The target is a phosphoribosyltransferase domain-containing protein from Kribbella: MGSLYDVTPTVVVGPVSRGALVGALTAAALGVGFVEMRKNQAPATDSDRWVQRTTAPDYRDRHVVFGFRRDLVRAGDRVLLVDDWADTGATAVTARQLVEDSGAQWIGAACIVDALTDARLRHDLPLRALLNVRTL

The starting design is a 65-residue minibinder: EYRLEYKPTPDNYVKVILYKEDGTQVLNVSLPIPVSDKPYVFRFIVDGKEYELIVDKNGNVTLKQ

Folding the sequences together gives this model.
């Protein structure tokens, strides 16, 4: 698990909801801390305690605020995102931005199901399957 | 009454902070800058009040209450 990337993680980030479960299990297996990435319609009331970014509005002017606690991911950390499913990659891209906003090092993303259609994005993140699943 | 600060960043986002009069931050978030002439509208509900932040293609931010 730590050998999927060149650098060993110090922190695992998992987006709500099922990504947080998979992420916490992965963090436990790696012996590192776990940080939940939250998904809200509005910034937290203690907004100075959070690192937050908003998605571009959709056709109905809806958006999502992603964030995690500022104190939990710091300069010197090496961060792996773990999710259950990837299709557009928007969650992973936003997580990378948040990790870099925190001054920490982004390692990449791992997911159980890699349904990402964008091969360039898979390479650039990078995104990799967390487990070897049975073929077909 | 809020004080709006914003600063465009090289990644085509704008970092936005709203302050109350007592200096506490109501909102601290990075918003994407549109690539077209149509501005983005972000609606937030903070403490039961609805606010609109409008971001244009040049990274200018306007607050409507």
């Amino acid at each position: 698990m730590g050998s999927l990337y060149d650098v060993t993680p110090t922190v695992v980030v998992g987006p709500v909801s099922r990504g947080a479960l998979v992420g916490a299990l992965t963090a436990a297996a790696l012996g590192v801390g776990f940080v939940e990435m939250r998904k809200n319609q509005a910034p937290a009331t203690d907004s100075d305690r959070w690192v937050q970014r908003t998605t571009a509005p959709d056709y109905r002017d809806r958006h999502v605020v992603f964030g995690f606690r500022r104190d939990l991911v710091r300069a010197g950390d090496r961060v792996l995102l773990v999710d259950d499913w990837a299709d557009t990659g928007a969650t992973a891209v936003t997580a990378r931005q948040l990790v870099e906003d925190s001054g920490a090092q982004w390692i990449g993303a791992a997911c159980i199901v890699d349904a990402l259609t964008d091969a360039r994005l898979r390479h650039d993140l990078p995104l990799r399957a967390l487990l070897n699943v049975r073929t077909l | 009454e809020y004080r709006l600060e914003y600063k465009p960043t090289p990644d085509n986002y704008v970092k936005v902070i709203l302050y109350k009069e007592d200096g506490t931050q109501v909102l601290n978030v990075s918003l994407p800058i549109p690539v077209s002439d149509k501005p983005y509208v972000f609606r937030f509900i903070v403490d039961g009040k609805e606010y609109e932040l409008i971001v244009d293609k040049n990274g200018n931010v306007t607050l409507k209450q």

The site centers on an exposed target strand, W50 to T54, and its flanking loops. The binder's third strand pairs with it through backbone hydrogen bonds from S30 to target Q52 and T54. Binder D11 and Y13 meet target R53, while aromatic residues on the binder's fourth strand cover target A56, P57 and H63. All structures and outcomes here are computational predictions, with no experimental check. Every mutation is on the binder, and each trial is compared with the parent sequence, the best design up to that point.

Trial 1 is F42L, on the fourth strand, where the phenylalanine rests against target T54, P57 and H63. The substitution is predicted to reduce affinity sharply. The variant has no reliable placement on the target. Leucine is still hydrophobic, but probably lacks the broad, flat face this patch needs.

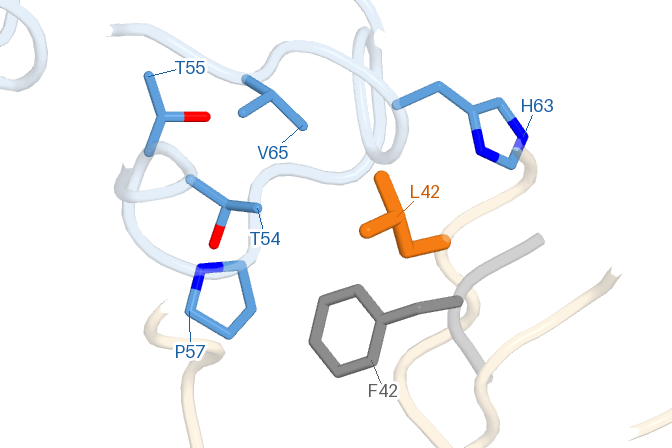
F42L near target T54, P57 and H63, with the old side chain gray, the new one orange and target residues blue. Each close-up shows one of several predicted models, with close polar atoms joined by dashes; the description keeps to bonds found in a majority of the models.

Trial 2, L31N, replaces a third-strand leucine that touches target T54. This variant is expected to bind worse, and its binding mode is uncertain. A polar amide may be a poor substitute for nonpolar contact beside the paired strands.

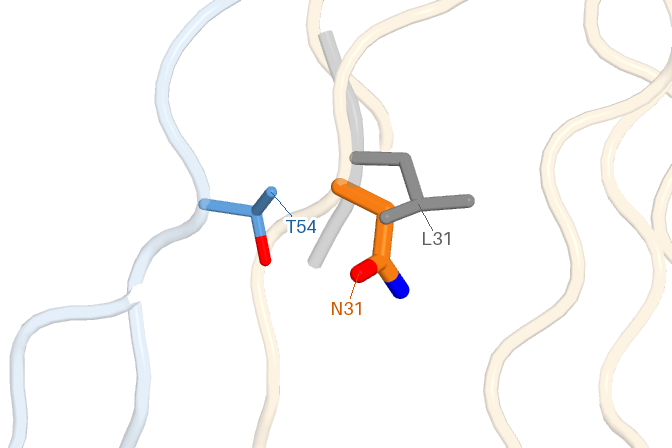
L31N beside target T54.

Trial 3 combines Y13K/L31F/I45V. Y13 lies against target R53 and Q97 and hydrogen bonds to the latter, L31 touches target T54, and I45 grazes target A42. The predicted effect on affinity is strongly detrimental, with no dependable pose. Lysine could be repelled by target R53, but the three mutations cannot be judged separately.

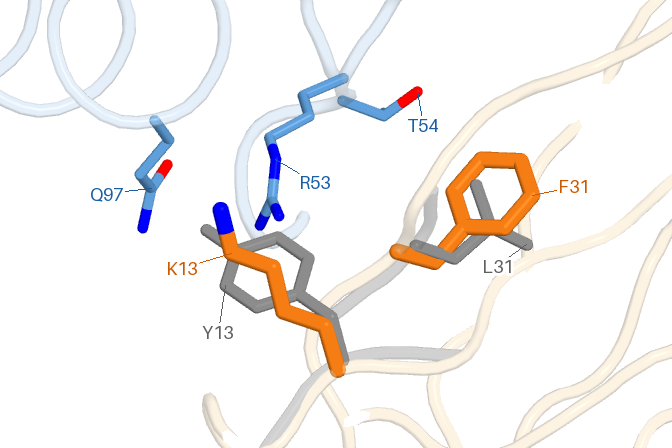
Y13K and L31F overlaid near target R53, T54 and Q97.

Trial 4 makes Y13Q alone, changing the second-strand tyrosine that contacts target R53 and Q97. The substitution lowers predicted affinity and leaves the pose unresolved. Glutamine can still form hydrogen bonds, which suggests that the ring against the arginine is the part that is missed.

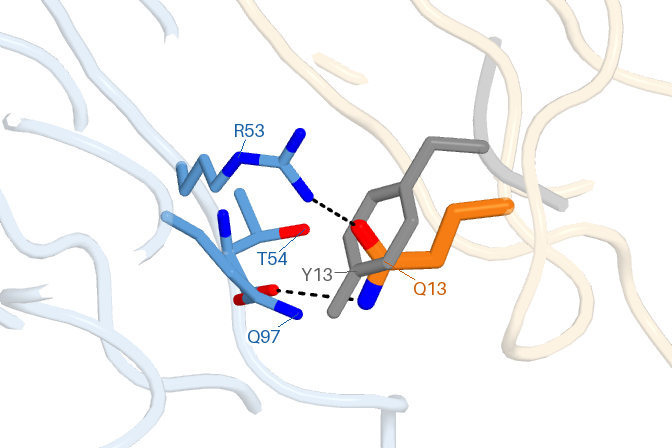
Y13Q near target R53, T54 and Q97.

Trial 5 is K15R/Q25W/Y40W. K15 has no lasting target contact, Q25 sits in a loop against target D48, and Y40 covers target A56 and P57. This variant is predicted to bind much better and becomes the parent sequence. The binder shifts, and R15 forms a salt bridge with target D101 and a hydrogen bond to its backbone. W25 lies against target V51 and R70, with a backbone hydrogen bond to R70, while W40 keeps the tyrosine's partners. Binder S30 also gains a hydrogen bond to target D101, and Y13 leaves target Q97. This trial alone cannot apportion the credit.

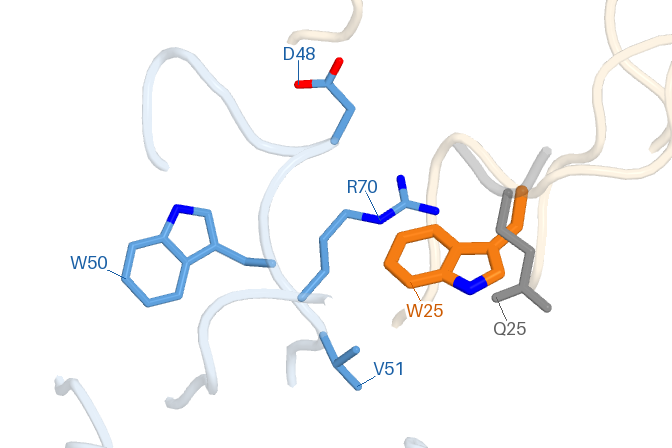
Q25W overlaid near target D48, W50, V51 and R70.

Trial 6, P32R, changes a third-strand proline nestled against target T54, T55 and A56. The expected effect on affinity is a large loss. The arginine touches target A56 and makes a backbone hydrogen bond to T54, but the salt bridges from binder D11 and R15 disappear. Proline's compact, rigid ring probably holds this end of the strand in place.

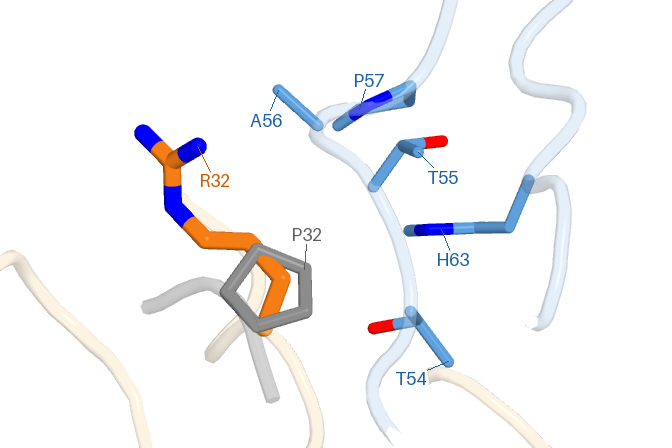
P32R near target T54, T55 and A56.

Trial 7 is S30T. The serine pairs with the target backbone at Q52 and T54, touches R53 and hydrogen bonds to D101. The substitution is predicted to weaken binding greatly. Threonine preserves the pairing and the contact with target R53, but loses the bond to D101. Its extra methyl group may keep the hydroxyl from turning toward that aspartate.

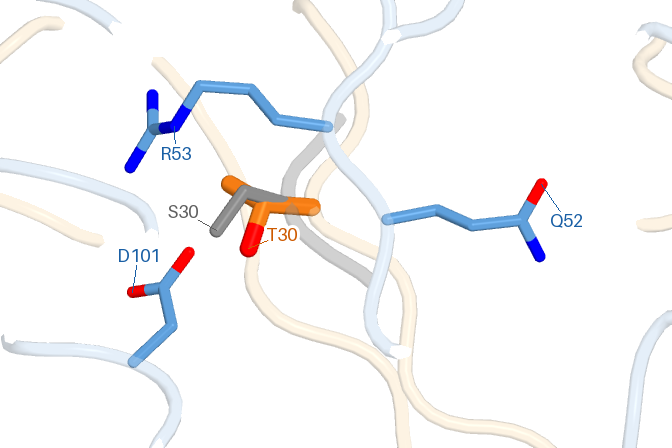
S30T among target Q52, R53 and D101.

Trial 8, W25Q, restores the original residue where tryptophan meets target V51 and R70. The variant is expected to bind far worse. Glutamine returns to target D48, the pose shifts, and binder R15 loses its hydrogen bond to the backbone of target D101. The large indole appears to anchor the orientation that other contacts depend on.

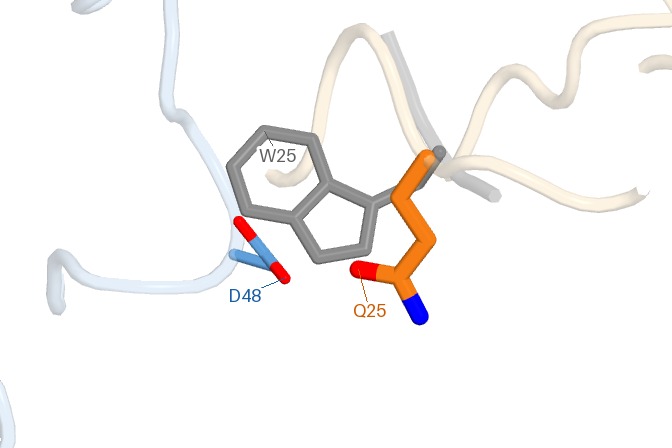
W25Q overlaid beside target D48.

Trial 9, Y13W, enlarges the ring lying against target R53. The modelled effect on affinity is severely detrimental, and no convincing complex emerges. An aromatic ring alone seems insufficient here, perhaps because the indole is too bulky or lacks tyrosine's hydroxyl.

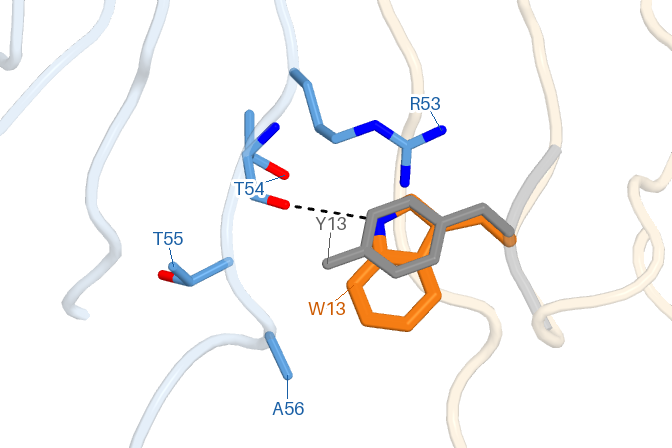
Y13W near target R53, T54, T55 and A56.

Trial 10 is F44S, at a fourth-strand phenylalanine that touches target S47 in the parent sequence. The substitution reduces predicted affinity. Serine contacts target D48, and although binder K38 gains a salt bridge to target D61, W40 slips off target A56 and P57. The phenylalanine's bulk may help seat the whole strand.

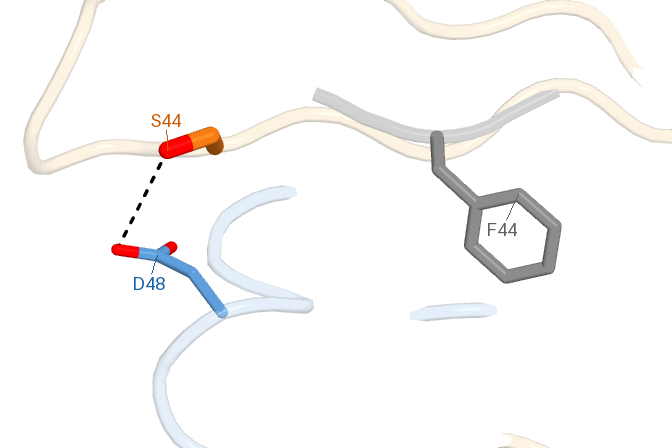
F44S overlaid beside target D48.

Trial 11, T24E, alters a loop threonine with no persistent target contact. This variant is predicted to bind better and becomes the parent sequence. The glutamate forms a salt bridge with target R70, which binder W25 already touches. Its length and negative charge likely let it add an interaction without disturbing the others.

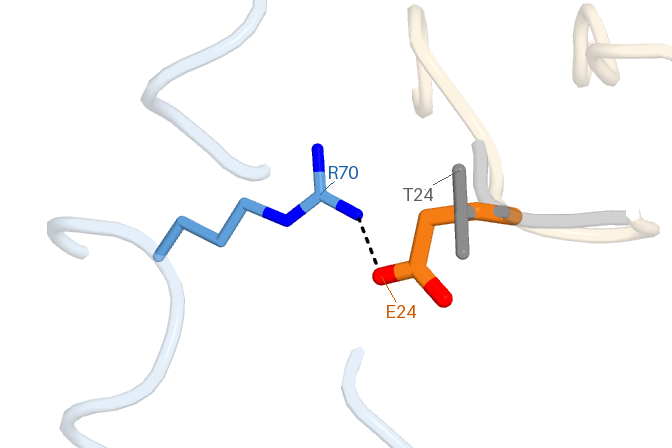
T24E beside target R70.

Trial 12, Y13V, puts a small branched residue in place of the tyrosine against target R53. The expected effect on affinity is heavily detrimental, with no trustworthy pose. Valine suits a strand, but probably cannot cover the arginine as tyrosine does.

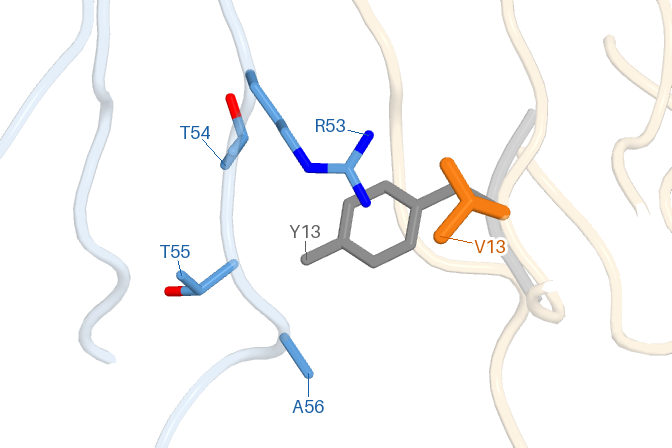
Y13V overlaid near target R53, T54, T55 and A56.

Trial 13 is V46R, at a fourth-strand valine that only brushes target D48. The substitution is predicted to cut affinity substantially. The arginine makes no salt bridge with that aspartate and merely skims target A44, while binder R15 loses its salt bridge to target D101. The local contacts do not explain so large a loss.

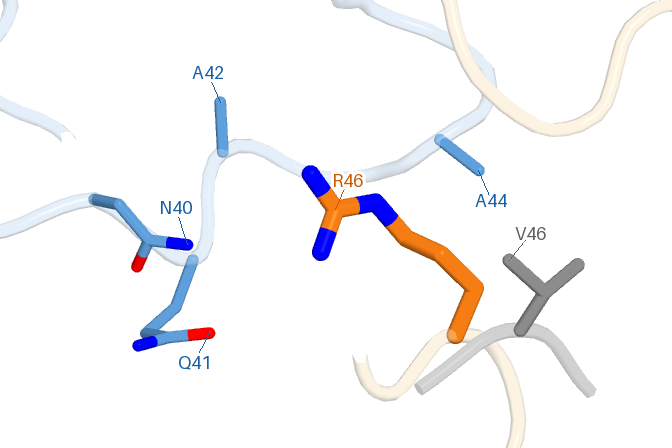
V46R overlaid near target N40, Q41, A42 and A44.

Trial 14, R15K, reverts the second-strand arginine that engages both the side chain and backbone of target D101. The variant is expected to bind much worse. Lysine finds no stable partner, the binder moves, and the bonds from E24 and W25 to target R70 are lost. Positive charge alone seems inadequate, probably because arginine's longer, forked side chain can bond in several directions.

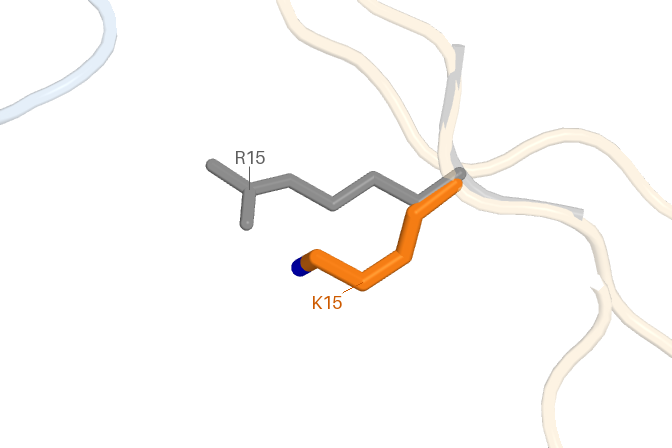
R15K shown as an overlay, with no target residues drawn.

Trial 15, R15N, tries a short, neutral amide in place of the same arginine at target D101. The predicted effect on affinity is a steep drop. Asparagine makes no sustained contact, and binder N28 also loses a hydrogen bond to the backbone of target D101. It probably lacks both the reach and the charge.

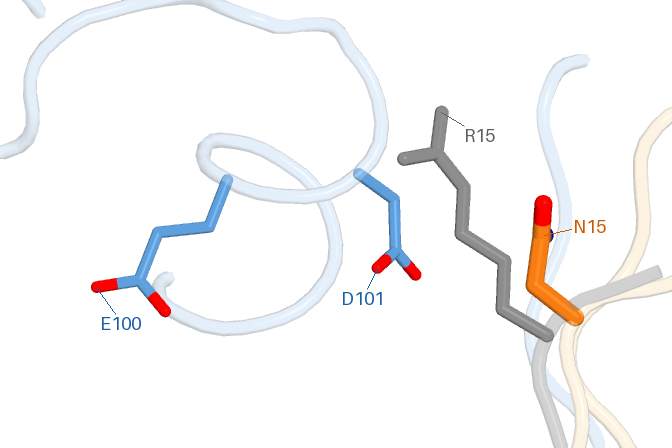
R15N near target E100 and D101.

Trial 16, W40Y, restores tyrosine where the fourth-strand tryptophan rests on target P57. The substitution greatly reduces predicted affinity. Tyrosine keeps that contact, touches target H63 and hydrogen bonds to T54, but binder P32 loses target T55, and L27 and N28 also lose contacts. The larger ring may support the overall fit, although the local contacts alone would not suggest this result.

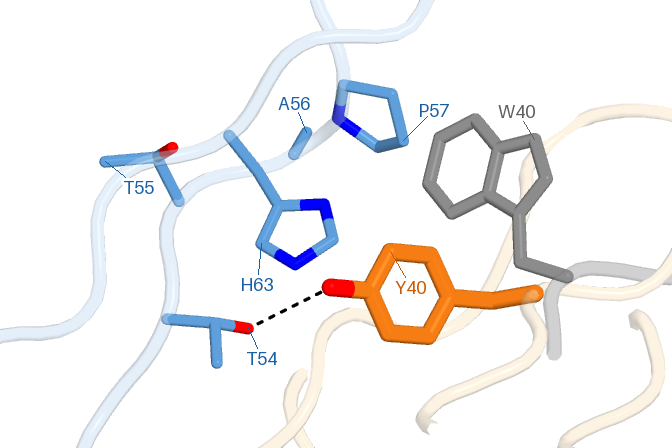
W40Y near target T54, A56, P57 and H63.

Trial 17, F42Y, adds a hydroxyl to a ring that now touches only target T54. This variant is predicted to bind better and becomes the parent sequence. Tyrosine spans target T54, P57 and H63. Farther away, binder W25 adds contacts with target D48 and W50, and V26 pairs with the backbone of target D48. No hydrogen bond from the new hydroxyl is evident, so the gain probably comes from better seating of the ring and the longer backbone pairing.

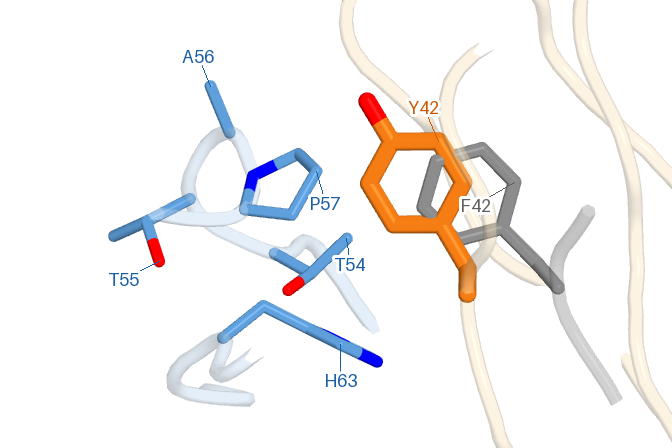
F42Y near target T54, P57 and H63.

Trial 18, Y13D, introduces a negative charge where tyrosine lies against target R53. The expected effect on affinity is strongly detrimental. Aspartate forms no salt bridge with the arginine and only grazes target A56, while binder V26 loses its backbone pairing and Y42 leaves target T54. Opposite charge apparently cannot replace the tyrosine's fit.

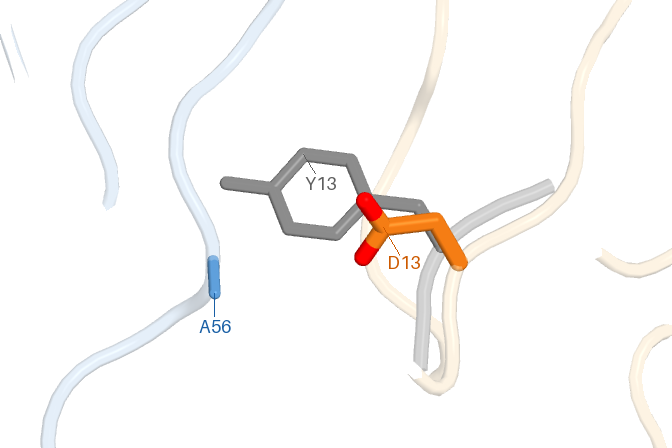
Y13D overlaid beside target A56.

Trial 19 tests R15K in the current parent sequence, where the arginine touches target D101 and hydrogen bonds to its backbone. The substitution is predicted to lower affinity sharply. Lysine hardly reaches the aspartate, binder V26 loses its pairing, and Y42 leaves target P57. The arginine makes no salt bridge in this parent, so its shape and hydrogen bonding likely matter beyond its charge.

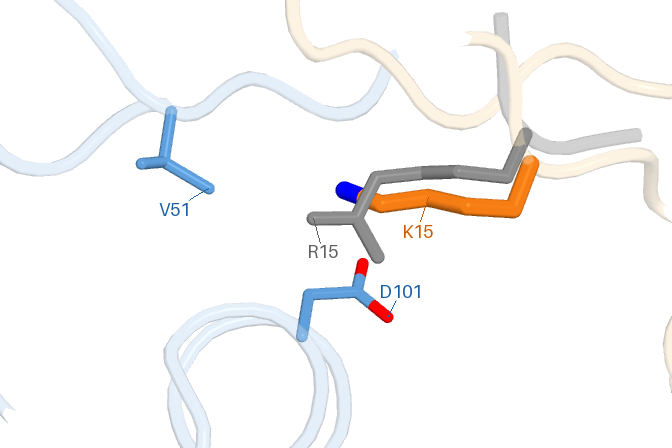
R15K near target V51 and D101.

The best design is the trial 17 variant, which carries K15R/T24E/Q25W/Y40W/F42Y. It has a confidently modelled interface and is predicted to bind far better than the starting design.

Its sequence is: EYRLEYKPTPDNYVRVILYKEDGEWVLNVSLPIPVSDKPWVYRFIVDGKEYELIVDKNGNVTLKQ

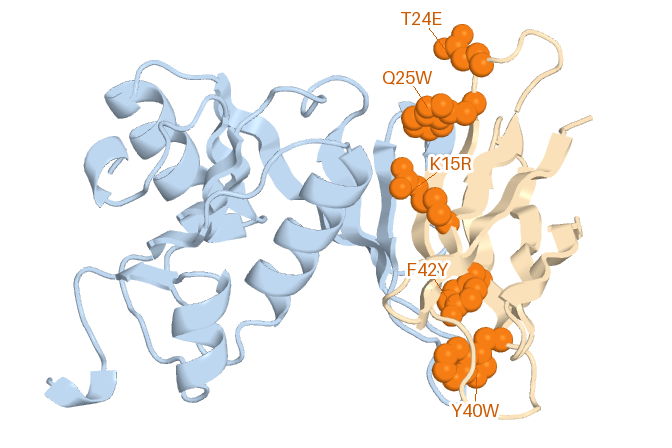
The final complex, with the target pale blue, the binder pale orange and side chains that differ from the start as orange spheres.

For this target, the predictions favor a binder strand that pairs with the target backbone at D48, Q52 and T54, through binder V26, N28 and S30. That strand does best with a small serine at 30 to reach target D101 and a proline at 32 against target T54 to A56. The neighboring strand needs arginine at 15 for target D101 and tyrosine at 13 for target R53, which also forms a salt bridge with binder D11.

Large aromatic residues are favored on both flanks. Binder W25 covers target D48, W50, V51 and R70, with E24 supplying a negative charge for R70. Binder W40 and Y42 together cover target T54, A56, P57 and H63, and F44 meets target H63 and V65. Binder R43 and I45 add hydrogen bonds involving the backbone around target D61, H63, A44 and S47, though neither is tested alone.

The predictions argue against shrinking these aromatic residues, replacing Y13, placing asparagine at 31, or putting arginine at 32 or 46. Even conservative swaps such as R15K and S30T carry a large predicted cost, so the reach and shape of a side chain deserve as much attention as its charge or polarity.